The target was the ATP-cone domain of the transcriptional repressor NrdR from Anaeromyxobacter sp. The site, approached by an antibody Fv, was a helical surface mixing charged and polar side chains with hydrophobic patches. All structures were computed rather than measured, so every effect on binding is a prediction.

Target sequence: PQVVKKDGRREAFDRAKIVEGVATACQKRPVSTEQVEALVSAVERQVQELGEREIRTTVIGEAVMQRLRTLDEVAYVRFASVYRAFRDVGE

Starting Fv: VH: QVQLVQSGAEVKKPGASVKVSCKGSGYTFKDYPIHWVRQAPGQRLEWIGEIDPEYDKAKYNQKFKGRVTLTVDISASTAYMELSSLRSEDTAVYYCARELFNGKLDIWGQGTLVTVSS VL: DVVMTQSPLSLPVTPGEPASISCRSSQSLDDSNGGTYLNWYLQKPGQSPQLLIYGISNRASGVPDRFSGSGSGTDFTLKISRVEAEDVGVYYCMQSSLRTSTFGQGTKVEIK

The two are predicted to dock like this:
């Protein structure tokens, strides 16, 4: 599906970008690359199952944060802080 | 299409246990937490707990600590809630609900009546 | 641990008139890192609950725009601008911002 950014721009769903963001949040945490891949695959399936032609980036961010909170709370805090800062500033 | 179907009504005596099932269909079961919520006759909704099938991790309302166990069988796309040491005040309709994200419970089961009487 | 208190508990209303339901938490739901996950559900007579509002103010799919949510911290409000007969039932707020989830007591909206 197309991802709709806060400014209205549209781009294709970019799995690698999400993997990179999650992996960064998980640096020096007891979270394997397999766990990061599994998390992102779950988010990707969730997006596909919504069946929407377009989805907002906030949906993706919230889906990632939900799973990170269960997987590793420190990684969750790191990811959420960056995500929330962008959301608060832009909207 | 996306649905949660629960097991049928149960009648139990005080001190017994009950295990309610909740089968998901039309979606990837392991990707979504399942919440359990009950409602005694004429009473409010009461959160029992949630389980994340991917990580097999559960959280519980402390009111039920030691009496409730949440489990999943991913291969059967089914979640279970077991409540032990039943009392008459446990008589309620028990619901399962799927969490899309952020406590957003978008799909609910039909409810399972559990009656506890001597 | 977290107590959610709704008022009023019973709300008889004349169709076409506005309705307002308050939900107050015993602890602030403003998590510095987690956001505020305060949702509203409606349980119509004989039915399972259904989602109305998520994240304080976002309407779920198919929910009419006469429903709106607002609030922050410990105080949250659900408003119905013009109540219709189909709106009868029990309204629940639910917090999921903290480690566990909690429902309010419910507000029964009925036609007087």
């Amino acid at each position: 599906p197309q991802v709709v950014k806060k400014d209205g721009r549209r781009e294709a769903f970019d799995r690698a970008k999400i993997v990179e963001g999650v992996a960064t949040a998980c640096q020096k945490r007891p979270v394997s690359t397999e766990q990061v891949e599994a998390l992102v695959s779950a988010v990707e399936r969730q997006v596909q199952e919504l069946g929407e032609r377009e989805i907002r980036t906030t949906v993706i961010g919230e889906a990632v944060m939900q799973r990170l909170r269960t997987l590793d709370e420190v990684a969750y805090v790191r990811f959420a802080s960056v995500y929330r800062a962008f959301r608060d500033v832009g909207e | 299409q996306v649905q949660l179907v629960q097991s049928g009504a149960e009648v139990k005596k005080p001190g017994a246990s009950v295990k309610v099932s909740c089968k998901g269909s039309g979606y990837t079961f392991k990707d979504y937490p399942i919440h359990w919520v009950r409602q005694a006759p004429g009473q409010r909704l009461e959160w029992i707990g949630e389980i994340d099938p991917e990580y097999d991790k559960a959280k519980y309302n402390q009111k039920f600590k030691g009496r409730v166990t949440l489990t999943v069988d991913i291969s059967a796309s089914t979640a279970y809630m077991e409540l032990s040491s039943l009392r008459s005040e446990d008589t309620a309709v028990y619901y399962c609900a799927r969490e899309l994200f952020n406590g957003k419970l978008d799909i609910w089961g039909q409810g399972t009546l559990v009656t506890v009487s001597s | 641990d977290v107590v959610m208190t709704q008022s009023p508990l019973s709300l008889p209303v004349t169709p076409g008139e506005p309705a307002s339901i308050s939900c107050r938490s015993s602890q602030s739901l403003d998590d510095s890192n987690g956001g505020t996950y305060l949702n509203w559900y409606l349980q119509k007579p004989g039915q399972s609950p259904q989602l109305l509002i998520y994240g304080i103010s976002n309407r779920a799919s198919g929910v009419p725009d006469r429903f709106s949510g607002s609030g922050s911290g410990t105080d949250f409000t659900l408003k119905i601008s013009r109540v219709e007969a189909e709106d009868v039932g029990v309204y629940y707020c639910m917090q999921s911002s903290l480690r566990t989830s909690t429902f309010g007591q419910g507000t029964k909206v009925e036609i007087k």

Numbering is sequential along each chain and follows no antibody scheme. Residues labelled VH or VL belong to the binder, and all others to the target.

## Candidate 1

VH Y32Q with VL G34D made the modelled interaction much weaker than that of the starting design, which remained the current lead. VH Tyr32 had rested against Gln46 and hydrogen-bonded to Glu49, while VL Gly34 only grazed Tyr76 and Arg84. Losing the aromatic ring may have mattered, but the mutant could not be placed reliably and the two effects could not be separated.

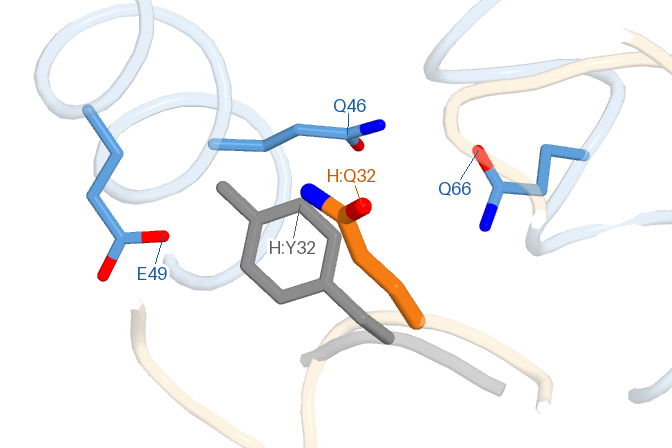
VH Y32Q is shown with Gln46, Glu49 and Gln66 (old side chain gray, new one orange, target residues blue). Dashes in these pictures mark polar contacts in a single prediction; the discussion ignores those that don't recur across predictions.

## Candidate 2

Predicted binding weakened sharply with VH Y27H and VH Y55L. VH Tyr27 had scarcely reached Glu49, whereas VH Tyr55 in CDR-H2 lay against Thr70 and Leu71. Leucine may cover that patch less well than a broad ring, although no dependable pose emerged to show this.

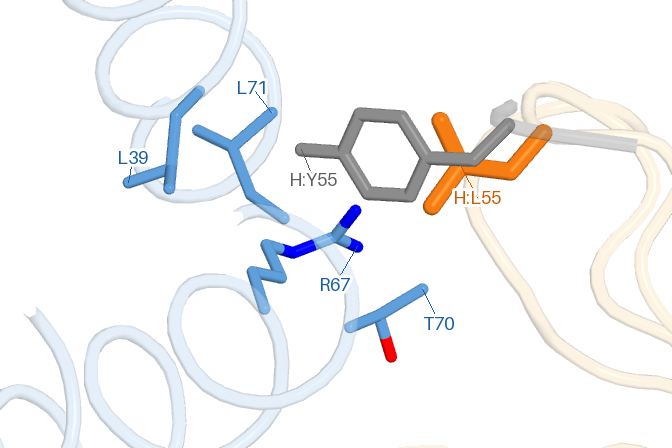
VH Y55L is shown with Leu39, Arg67, Thr70 and Leu71.

## Candidate 3

Combining VH T28N and VH L100Y gave a far weaker modelled interaction and an uncertain pose. VH Thr28 had held Glu49 through both side-chain and backbone hydrogen bonds. In CDR-H3, VH Leu100 had made a backbone hydrogen bond to Gln46 and nestled against Gln46 and Leu50. Either altered bonding geometry or added bulk could have been responsible.

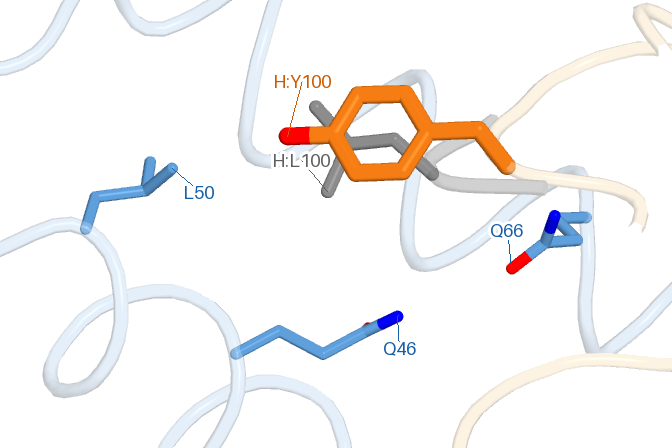
VH L100Y appears with Gln46, Leu50 and Gln66.

## Candidate 4

With VH D31R and VL D31Y, the computed interaction became much weaker. VH Asp31 had formed a salt bridge with Arg45, a backbone hydrogen bond to Arg67 and a contact with Ala42, while VL Asp31 merely brushed Arg69. Placing a positive charge opposite Arg45 plausibly caused repulsion, but the new complex was too uncertain to interpret.

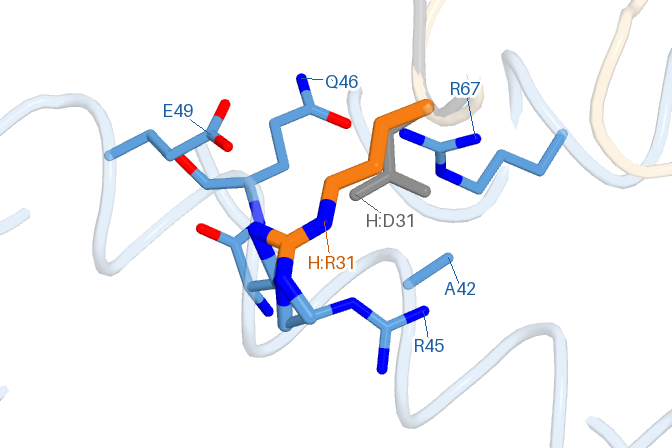
VH D31R is drawn with Ala42, Arg45, Gln46, Glu49 and Arg67.

## Candidate 5

VH Y27H and VL L98Y left the modelled interaction essentially unchanged and were not kept. VH His27 stayed marginal to Glu49. VL Tyr98 made a backbone hydrogen bond to Arg69, which the leucine had hardly touched, and VH Pro33, VH Glu99 and VH Phe101 gained packing against Gln66, all without net benefit. Tolerance of VH Y27H here suggested that VH Y55L had caused the loss in candidate 2.

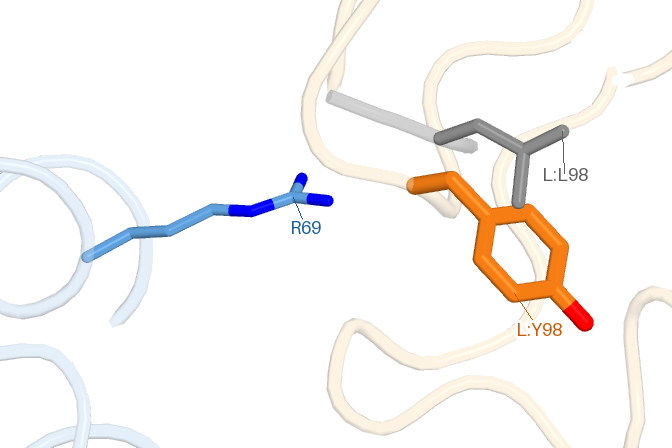
VL L98Y is shown with Arg69.

## Candidate 6

Pairing VH L100Y with VL G34E greatly weakened predicted binding, leaving no trustworthy pose. VL Gly34 had been peripheral, whereas VH Leu100 had fitted against Gln46 and Leu50. This second loss involving VH Tyr100 hinted that the space suited leucine better than a larger, rigid ring.

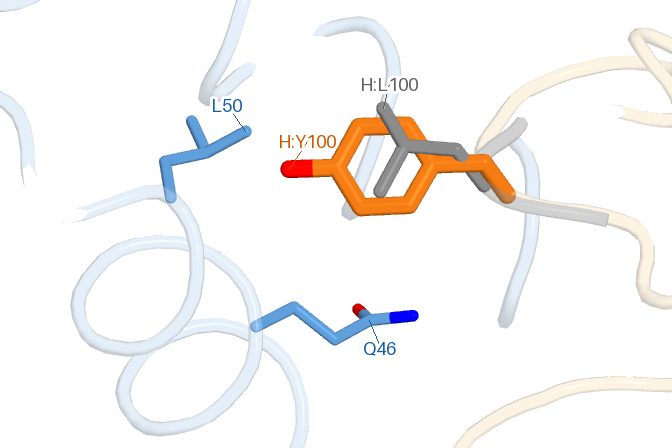
VH L100Y is drawn with Gln46 and Leu50.

## Candidate 7

The modelled interaction was far weaker after VH K30W and VH F101Y, and the Fv had no well-defined placement. VH Lys30 had sat near the like-charged Arg45, and VH Phe101 against Val59 and Glu62. Any relief of repulsion may have been outweighed by the bulky tryptophan or by an extra hydroxyl at a packed position.

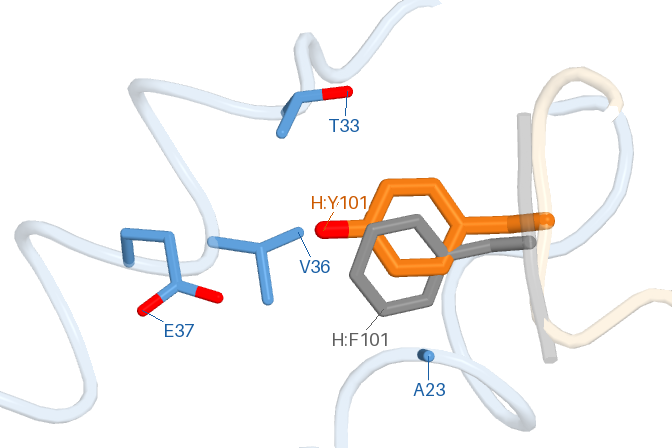
VH F101Y is shown with Ala23, Thr33, Val36 and Glu37, with the earlier binder superimposed on the new pose.

## Candidate 8

VL G34E with VL R99K made little difference to predicted binding, so the current lead stood. VL Lys99 preserved the arginine's salt bridge to Glu73, and VL Glu34 found no stable partner. Elsewhere, CDR-H3 gained contacts with Gln66 and Arg69, while VH Lys57 lost its hydrogen bond to the Thr70 backbone. Because VL G34E was tolerated, VH L100Y became the likelier cause of the loss in candidate 6.

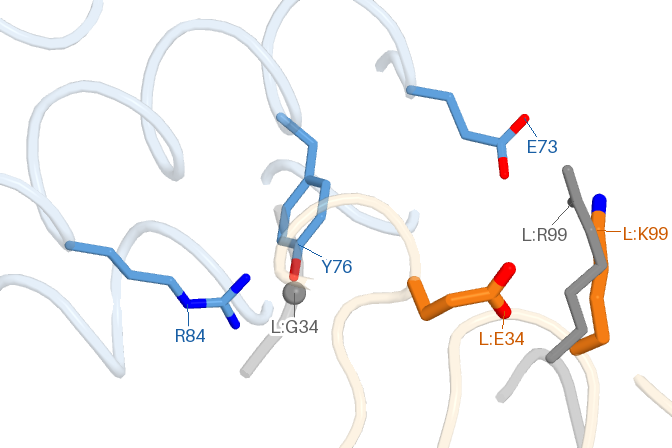
VL R99K and VL G34E appear with Glu73, Tyr76 and Arg84.

## Candidate 9

VH Y27R and VH Y32L produced a much weaker computed interaction, with no reliable pose. VH Tyr27 had offered little direct contact, but leucine could not reproduce the hydrogen bond from VH Tyr32 to Glu49. Together with candidate 1, this suggested a preference for VH Tyr32, though neither candidate isolated it.

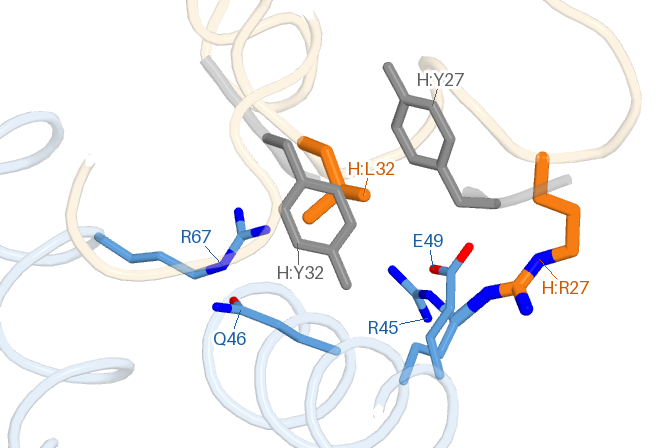
VH Y32L and VH Y27R are shown with Arg45, Gln46, Glu49 and Arg67.

## Candidate 10

Introducing VH D31Q and VH F101T weakened the modelled interaction severely. Glutamine lacked the charge that had paired VH Asp31 with Arg45, and threonine offered Val59 and Glu62 much less surface than VH Phe101. Either loss might explain why no convincing complex was obtained.

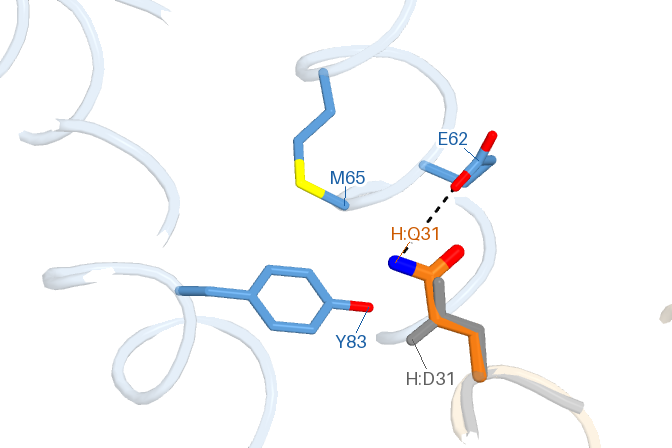
VH D31Q is shown with Glu62, Met65 and Tyr83, with the earlier binder overlaid on the new pose.

## Candidate 11

VH N102L with VL N33K made the modelled interaction much stronger, and this candidate became the current lead. VH Asn102 had hydrogen-bonded to and touched Glu62; leucine gave up the bond but packed across Glu62, Met65 and Gln66. VL Lys33 settled against Val77, where asparagine had only skimmed Tyr76, Val77 and Ala80.

The backbone hydrogen bond of VH Leu100 moved from Gln46 to Gln66, and VH Asp31 engaged Gln46. Better nonpolar packing was a plausible explanation, although neither mutation could be credited alone.

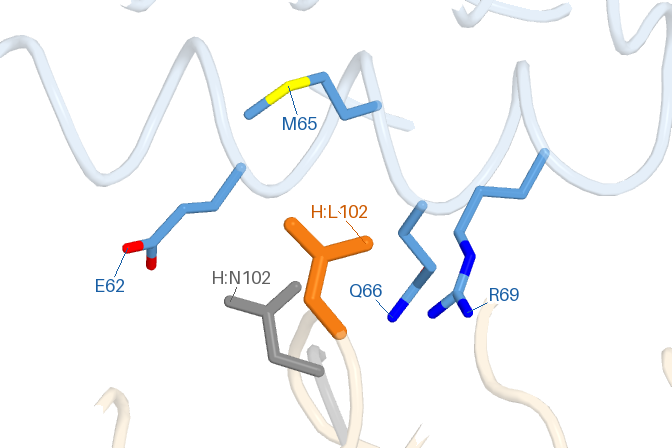
VH N102L is drawn with Glu62, Met65, Gln66 and Arg69.

## Candidate 12

Adding VH D52F and VH K104E to the current lead strengthened predicted binding, and both were carried forward. VH Asp52 had touched and hydrogen-bonded to Thr70, whereas phenylalanine spanned Gln66, Arg67 and Thr70, probably exploiting their aliphatic portions. The charge reversal at VH position 104 exchanged a salt bridge with Glu62 for one with Arg56.

VH Tyr55 also gained packing and a hydrogen bond with Arg67, while some contacts to Ala42, Glu49 and Leu50 disappeared.

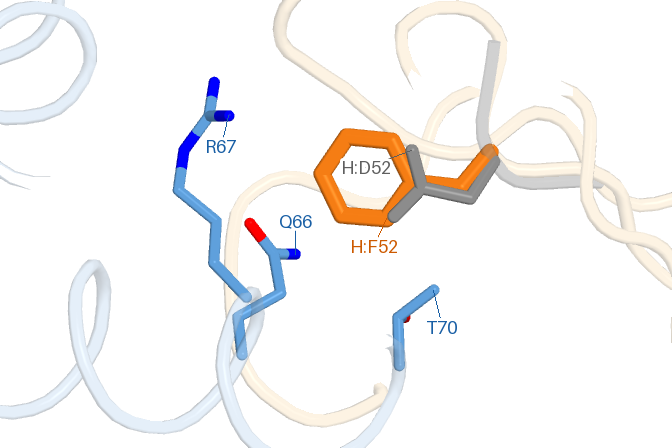
VH D52F appears with Gln66, Arg67 and Thr70.

## Candidate 13

With VH E104G and VL G35Y, the modelled interaction grew slightly stronger, making this the current lead. VH Gly104 surrendered the Arg56 salt bridge, but VL Tyr35 reached Met65 and Arg87, where glycine had only grazed Tyr76. VH Tyr32 regained its hydrogen bond to Glu49, VL Ser96 added a backbone bond to Arg69, and VH Asp31 lost a salt bridge to Arg67. The new aromatic packing may have narrowly outweighed the losses.

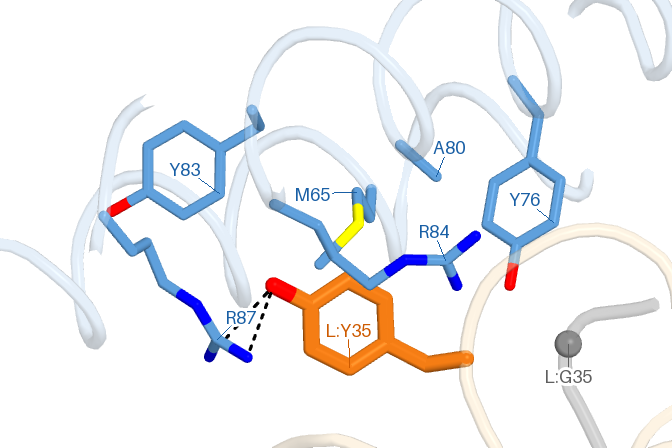
VL G35Y is shown with Met65, Tyr76, Ala80, Tyr83, Arg84 and Arg87.

## Candidate 14

VH T28K and VH L102D left predicted binding far weaker than in the current lead, without a credible pose. Lysine, although opposite in charge to Glu49, may have lacked the compact bonding geometry of VH Thr28. Aspartate put a negative charge where VH Leu102 had rested on Glu62, so repulsion was also plausible.

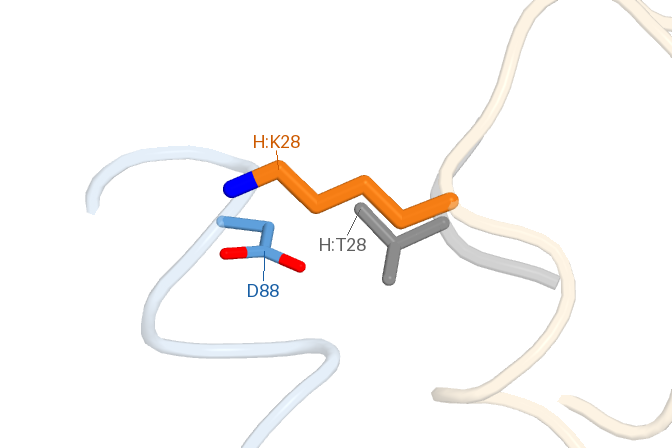
VH T28K is shown with Asp88, with the earlier binder superimposed on the new pose.

## The resulting design

Candidate 13 was the best overall, with a modelled interaction much stronger than at the start and a confidently predicted interface. It carried VH D52F, VH N102L, VH K104G, VL N33K and VL G35Y.

Final Fv: VH: QVQLVQSGAEVKKPGASVKVSCKGSGYTFKDYPIHWVRQAPGQRLEWIGEIFPEYDKAKYNQKFKGRVTLTVDISASTAYMELSSLRSEDTAVYYCARELFLGGLDIWGQGTLVTVSS VL: DVVMTQSPLSLPVTPGEPASISCRSSQSLDDSKGYTYLNWYLQKPGQSPQLLIYGISNRASGVPDRFSGSGSGTDFTLKISRVEAEDVGVYYCMQSSLRTSTFGQGTKVEIK

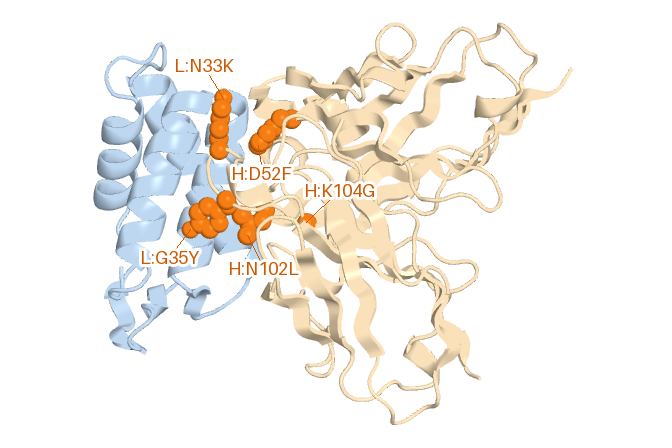
The whole complex is shown with the target pale blue, the binder pale orange and side chains differing from the start as orange spheres.

The predictions favored a polar CDR-H1 anchor, with acidic VH Asp31 facing Arg45 and the hydroxyl-bearing VH Thr28 and VH Tyr32 bonding to Glu49. Beside it, they favored broad packing: aromatic VH Phe52 and VH Tyr55 around Arg67 and Thr70, and hydrophobic VH Phe101 and VH Leu102 along the helix bearing Glu62. VL Lys33 and VL Tyr35 extended that packing to Val77, Met65 and Arg87, while backbone hydrogen bonds tied CDR-H3 to Gln66 and CDR-L3 to Arg69. A charge at VH position 104 appeared dispensable.

The models argued against tyrosine at VH position 100, replacing the CDR-H1 anchors, shrinking the rings at VH positions 55 and 101, and placing like charges opposite Arg45 or Glu62. Because the mutations came in pairs, these single-position preferences remained inferences.